Target, the RRM domain of Arabidopsis thaliana polypyrimidine tract-binding protein homolog 3: NRILLVTIHHMLYPITVDVLHQVFSPYGFVEKLVTFQKSAGFQALIQYQVQQCAASARTALQGRNIYDGCCQLDIQFSNLEELQVNYNND

Starting antibody Fv: VH: EVQLVESGGGLVQPGGSLRLSCAASGFTSDKYLTHWVRQAPGKGLEWVARILPALDITRYADSVKGRFTISADTSKNTAYLQMNSLRAEDTAVYYCARRIPGEDLPKRYLVYWGQGTLVTVSS VL: DIQMTQSPSSLSASVGDRVTITCRASQDLLWLGKELLAWYQQKPGKAPKLLIYWADNLESGVPSRFSGSGSGTDFTLTISSLQPEDFATYYCQQIYETPRTFGQGTKVEIK

The site on the target consists mainly of two loop stretches, H10 to Y13 and R64 to C70, bordered by helix residues V19, Q22, V23 and L61 and strand residue Q72. Numbering runs sequentially along each chain, rather than following an antibody scheme. All structures here are computed, as is every verdict on whether binding rises, falls or holds steady.

At the start, target D68 is surrounded by salt bridges from heavy-chain R50 and R99 and light-chain R100. Heavy-chain L52, L55 and I57 cover the area around target H10 and L12, while light-chain W31, L32 and Y96 meet the helices and the segment from target R64 to Y67. Each variant is compared with the reference, the best design up to that point.

The first variant combines heavy-chain L33I and L105P, and predicted binding is stronger. I33 rests against target D68 just as the leucine does. In CDR-H3, L105 only grazes target Y67, whereas P105 settles against it, and contact with target Y13 passes from heavy-chain E103 to P106. Proline restricts the backbone and pairs well with aromatic rings, which may explain the gain, although neither substitution is tested alone. Both enter the reference.

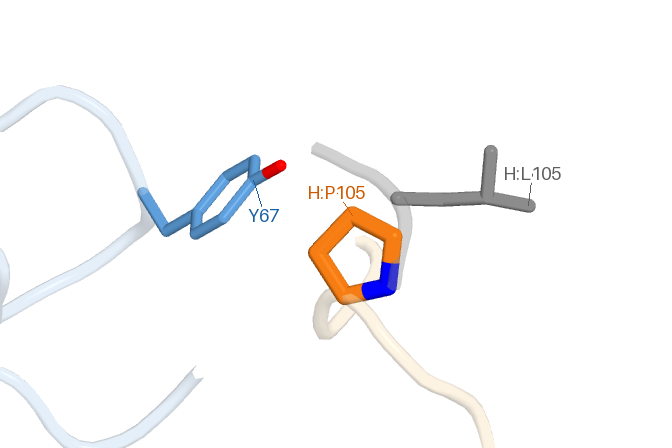
Heavy-chain L105P beside target Y67, with the old binder laid onto the new pose; in close-ups the old side chain is gray, the new one orange and target residues blue. Here and below, any dashes link polar atoms that lie close in one sampled model; the text follows the consensus of the predictions, so the two can differ.

With heavy-chain K31I and D104P, computed binding goes down sharply. I31 keeps only the lysine's faint contact with target Y13. Position 104 moves from target Y13 to Y67, while heavy-chain P105 and P106 lose their hold on those tyrosines. A third consecutive proline may force the loop into a less suitable shape.

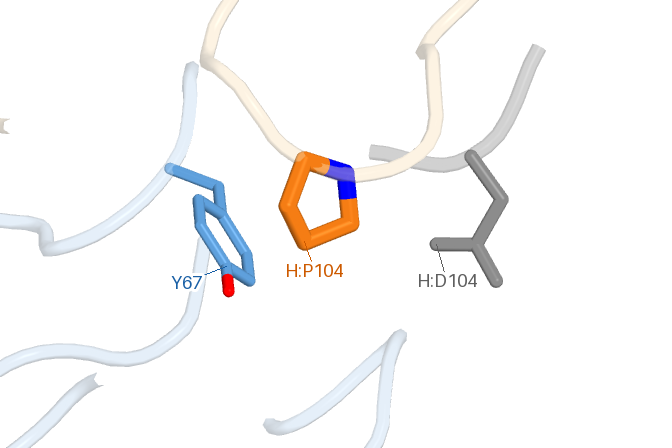
Heavy-chain D104P near target Y67, with the old binder laid onto the new pose.

Light-chain L32S with Y96G ranks far lower. In the reference, L32 lies against target Q22, V23 and Y67, and Y96 both hydrogen-bonds to and leans on target R64. The variant cannot be placed reliably, so its contacts are unknown, but losing two large interface side chains is a plausible cause.

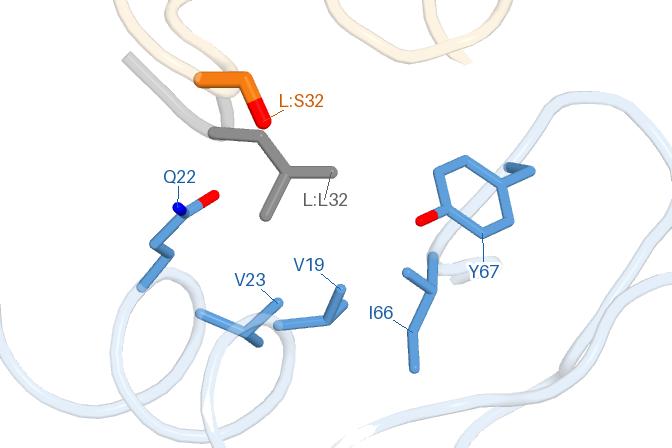
Light-chain L32S with target V19, Q22, V23, I66 and Y67.

Heavy-chain R99T plus light-chain E97D is favored by the calculation. By now R99 only brushes target D68, and T99 has no consistent contact. D97 comes marginally within reach of target R64, where the glutamate makes no lasting contact. These small shifts do not really explain the gain. Both substitutions are carried forward.

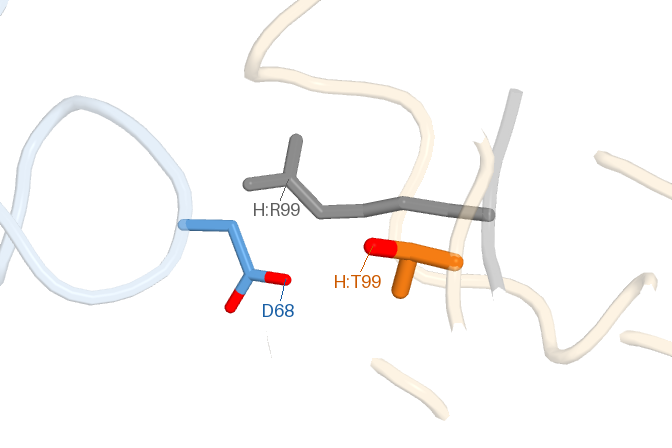
Heavy-chain R99T and target D68.

Next come heavy-chain I57R and light-chain R100K, and the modelled interface improves. R57 keeps the isoleucine's contact with target H10 and adds hydrogen bonds to target N65 and the backbone of G69. Arginine seems suited here, with a stem for packing and a tip that reaches polar partners. K100 preserves the salt bridge to target D68, and light-chain Y96 regains its hydrogen bond to target R64, though heavy-chain R50 loses its salt bridge. This pair also joins the reference.

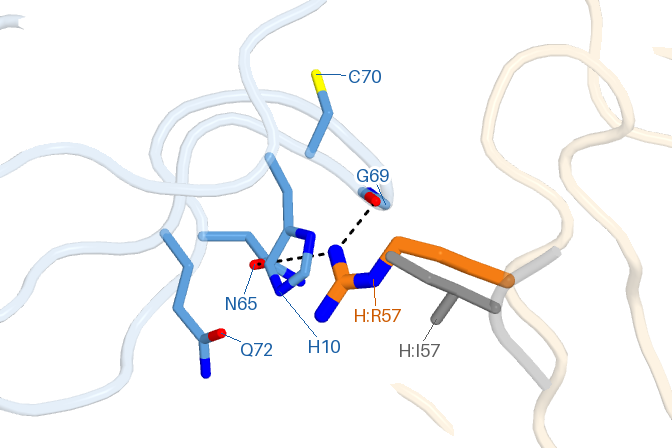
Heavy-chain I57R among target H10, N65, G69, C70 and Q72.

Heavy-chain D56G and D104S leave predicted binding about the same. Position 56 stays clear of the target either way. Where D104 skims target Y13, S104 forms a hydrogen bond to it through its own backbone, without evident benefit. The reference stands.

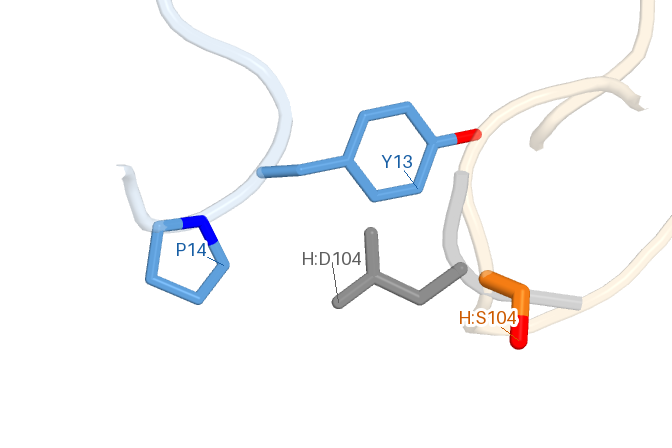
Heavy-chain D104S beside target Y13 and P14.

Pairing heavy-chain D104S with the reversion I33L also ranks level with the reference. The backbone bond to target Y13 reappears, and L33 sits against target D68 as isoleucine does. The two isomers look interchangeable, which indirectly points to P105 as the source of the first variant's gain.

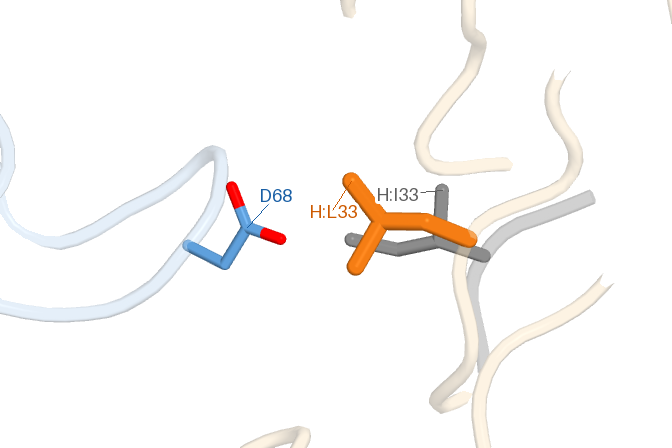
Heavy-chain I33L next to target D68.

For heavy-chain L52R with light-chain Y96R, the modelled interface deteriorates. R52 retains the leucine's contacts with target L12 and G69 and adds a hydrogen bond to the backbone of D68. R96, however, replaces the tyrosine's hydrogen bond and packing with a positive charge close to target R64. Repulsion is a likely contributor, and heavy-chain P105 also slips off target Y13.

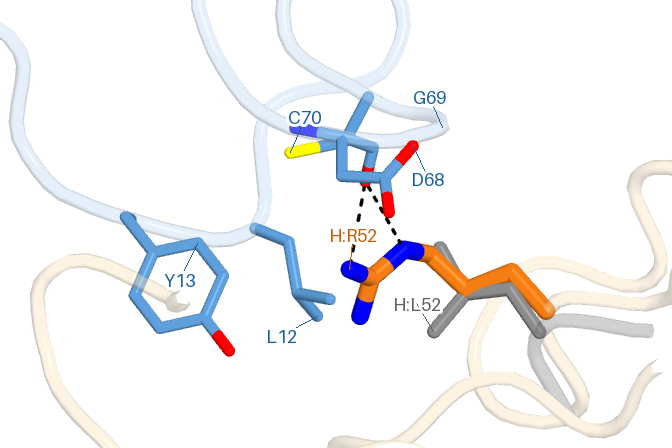
Heavy-chain L52R with target L12, Y13, D68, G69 and C70.

Computed binding holds steady with heavy-chain I33L and K107S. L33 again meets target D68, which S107 just reaches, whereas K107 has no stable contact. Heavy-chain P106 picks up target Y67 as P105 releases Y13, possibly an even trade. Neither substitution is kept.

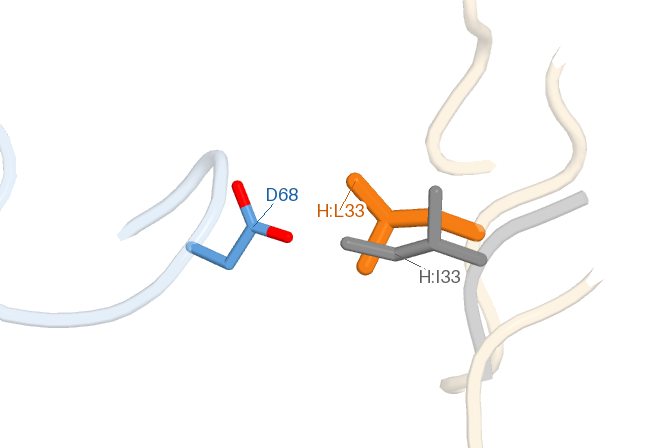
Heavy-chain I33L against target D68.

Heavy-chain D104N and P106T make little difference to the ranking. N104 gives up a marginal contact with target Y13, and position 106 switches from target Y13 to Y67. This part of the loop apparently tolerates some rearrangement, so the reference is unchanged.

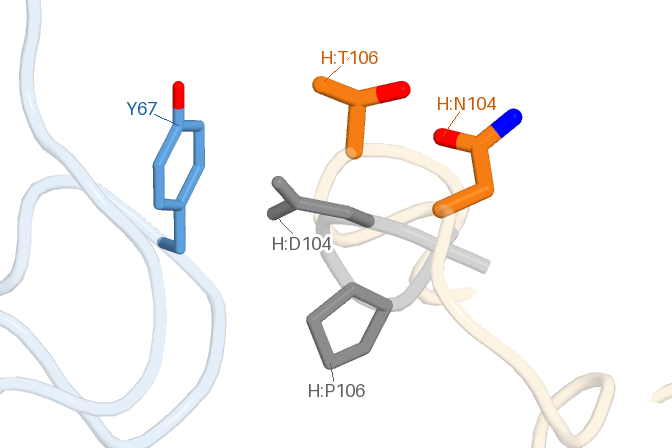
Heavy-chain P106T and D104N near target Y67, with the old binder laid onto the new pose.

Heavy-chain L52I with R108F is strongly disfavored by the calculation. I52 still touches target G69 but no longer L12, and F108 leaves the arginine's place against target D68 for Y13 and Y67. Heavy-chain I33 loses target D68, A54 loses target L12, and R57 loses its bond to target N65. New contacts with target Y13 and a restored salt bridge from heavy-chain R50 apparently cannot compensate.

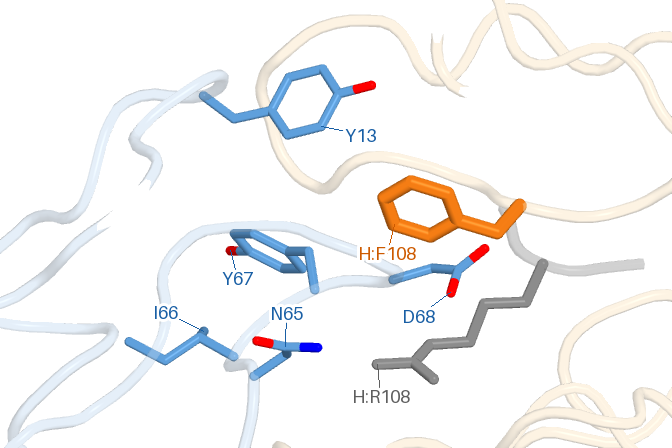
Heavy-chain R108F among target Y13, N65, I66, Y67 and D68.

Predicted binding is much weaker with heavy-chain I33Y and L52S. Y33 stays against target D68 and adds a hydrogen bond to its backbone, but the small S52 loses target L12 and scarcely reaches G69. Heavy-chain A54 and L55 shed contacts with target H10, L12 and C70. Disrupted CDR-H2 packing probably outweighs the gains, which again include the heavy-chain R50 salt bridge.

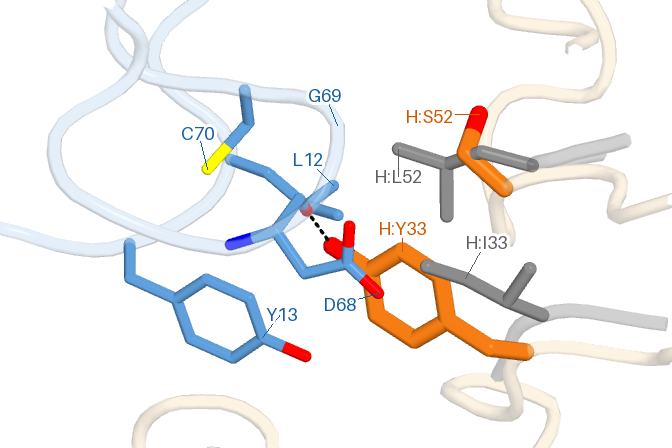
Heavy-chain I33Y and L52S with target L12, Y13, D68, G69 and C70.

Heavy-chain L55E and R108S rank lower. L55 covers target H10, L12 and C70, while E55 makes no persistent contact, perhaps because a carboxylate prefers water to this largely nonpolar patch. Heavy-chain L52 and A54 also let go of target L12, and R57 of target N65. S108 remains against target D68 and gains a hydrogen bond, making position 55 the likelier culprit.

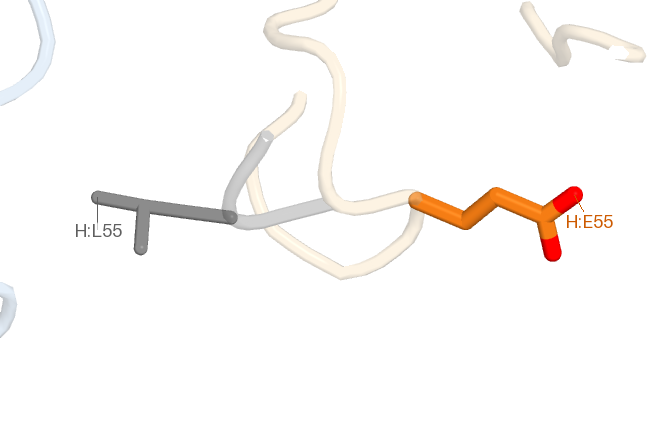
Heavy-chain L55E, with the old binder laid onto the new pose and no target residue near enough to draw.

With heavy-chain P105K and light-chain L32G, computed binding goes down. K105 keeps target Y67 but loses the proline's contact with Y13. G32, having no side chain, loses target Y67 and most of its contact with Q22. Either loss could matter, even though heavy-chain P106 moves onto target Y67.

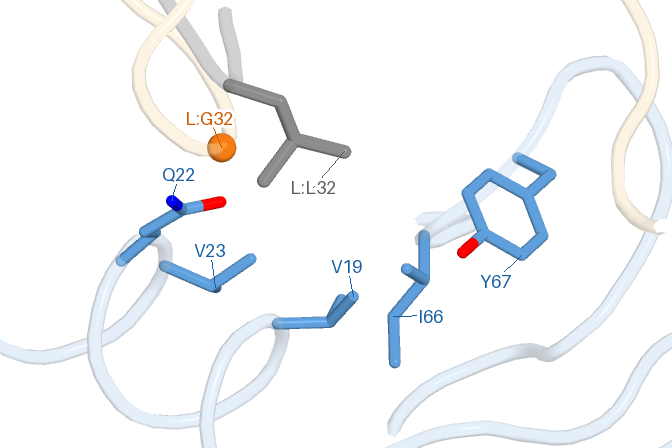
Light-chain L32G with target V19, Q22, V23, I66 and Y67.

Heavy-chain L52R together with E103I ranks far below the reference. L52 normally rests on target L12 and G69, and E103 is only in slight contact with target Y13. No trustworthy arrangement emerges for the variant, so contacts cannot explain the drop.

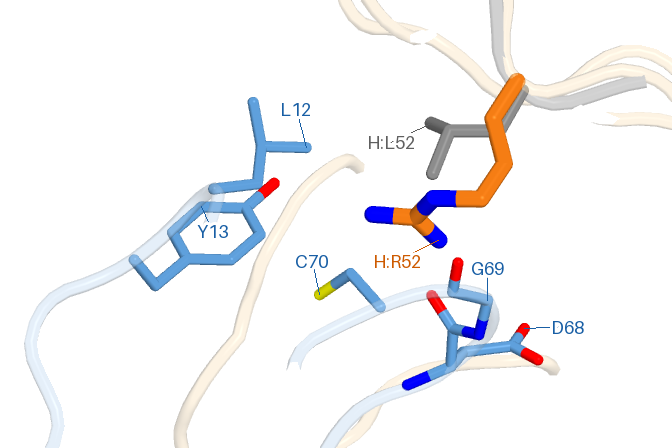
Heavy-chain L52R near target L12, Y13, D68, G69 and C70, with the variant laid onto the earlier design's pose.

The modelled interface deteriorates markedly with heavy-chain L52P and light-chain Y96L. P52 keeps target G69 but loses L12, and heavy-chain A54 and L55 again shed contacts, although P53 reaches target L12. L96 cannot make the tyrosine's hydrogen bond and hardly meets target R64. Both sides of the interface seem to suffer.

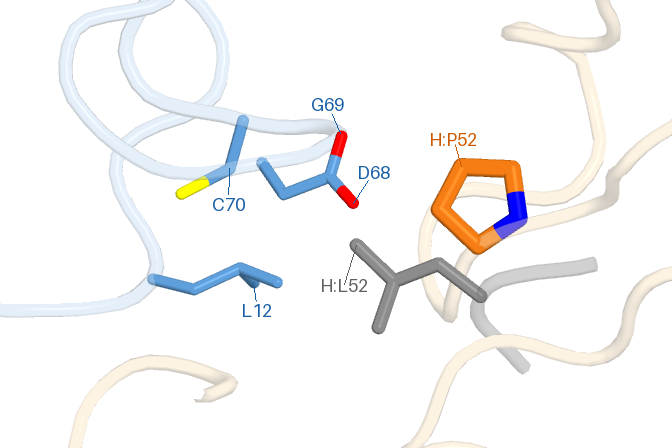
Heavy-chain L52P with target L12, D68, G69 and C70.

Heavy-chain I33K with R50Y gives weaker predicted binding. K33 keeps the contact with target D68 and adds a salt bridge and a bond to its backbone, and heavy-chain R108 bridges to it too. Y50, like the arginine, is only marginally engaged. Meanwhile heavy-chain R57 loses target H10 and N65, and P105 loses target Y13, so the extra charge pairing may come at the expense of fit elsewhere.

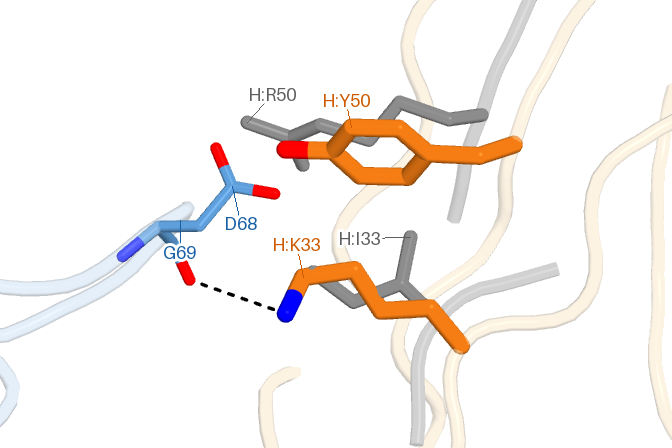
Heavy-chain I33K and R50Y beside target D68 and G69.

The best design overall carries heavy-chain L33I, I57R, R99T and L105P with light-chain E97D and R100K. It ranks far above the start, and its interface is predicted with confidence.

Final design: VH: EVQLVESGGGLVQPGGSLRLSCAASGFTSDKYITHWVRQAPGKGLEWVARILPALDRTRYADSVKGRFTISADTSKNTAYLQMNSLRAEDTAVYYCARTIPGEDPPKRYLVYWGQGTLVTVSS VL: DIQMTQSPSSLSASVGDRVTITCRASQDLLWLGKELLAWYQQKPGKAPKLLIYWADNLESGVPSRFSGSGSGTDFTLTISSLQPEDFATYYCQQIYDTPKTFGQGTKVEIK

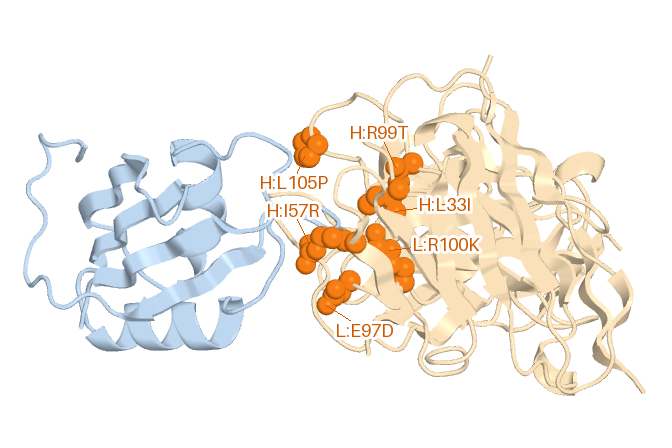
The whole final complex, target in pale blue and binder in pale orange, with side chains that differ from the start as orange spheres.

Since substitutions come in pairs, preferences at single positions are inferences. The predictions favor leucines at heavy-chain 52 and 55 over target H10, L12, G69 and C70, with arginine at heavy-chain 57 reaching target N65 and the G69 backbone. They favor proline at heavy-chain 105 against target Y13 and Y67, leucine at light-chain 32 against target Q22 and Y67, and tyrosine at light-chain 96 for target R64. Light-chain W31, never varied, covers target V23 and L61 and bonds to the I66 backbone. Target D68 appears well served by a salt bridge from light-chain K100, with heavy-chain R108 and isoleucine or leucine at heavy-chain 33 alongside.

Heavy-chain 56, 106 and 107 accept the substitutions tried, and 104 accepts serine or asparagine, though the variant with proline there fares poorly. The calculations argue against replacing heavy-chain L52, putting an acid at heavy-chain 55, shrinking light-chain L32, placing positive charge beside target R64, or adding bonds to target D68 at the cost of the surrounding packing.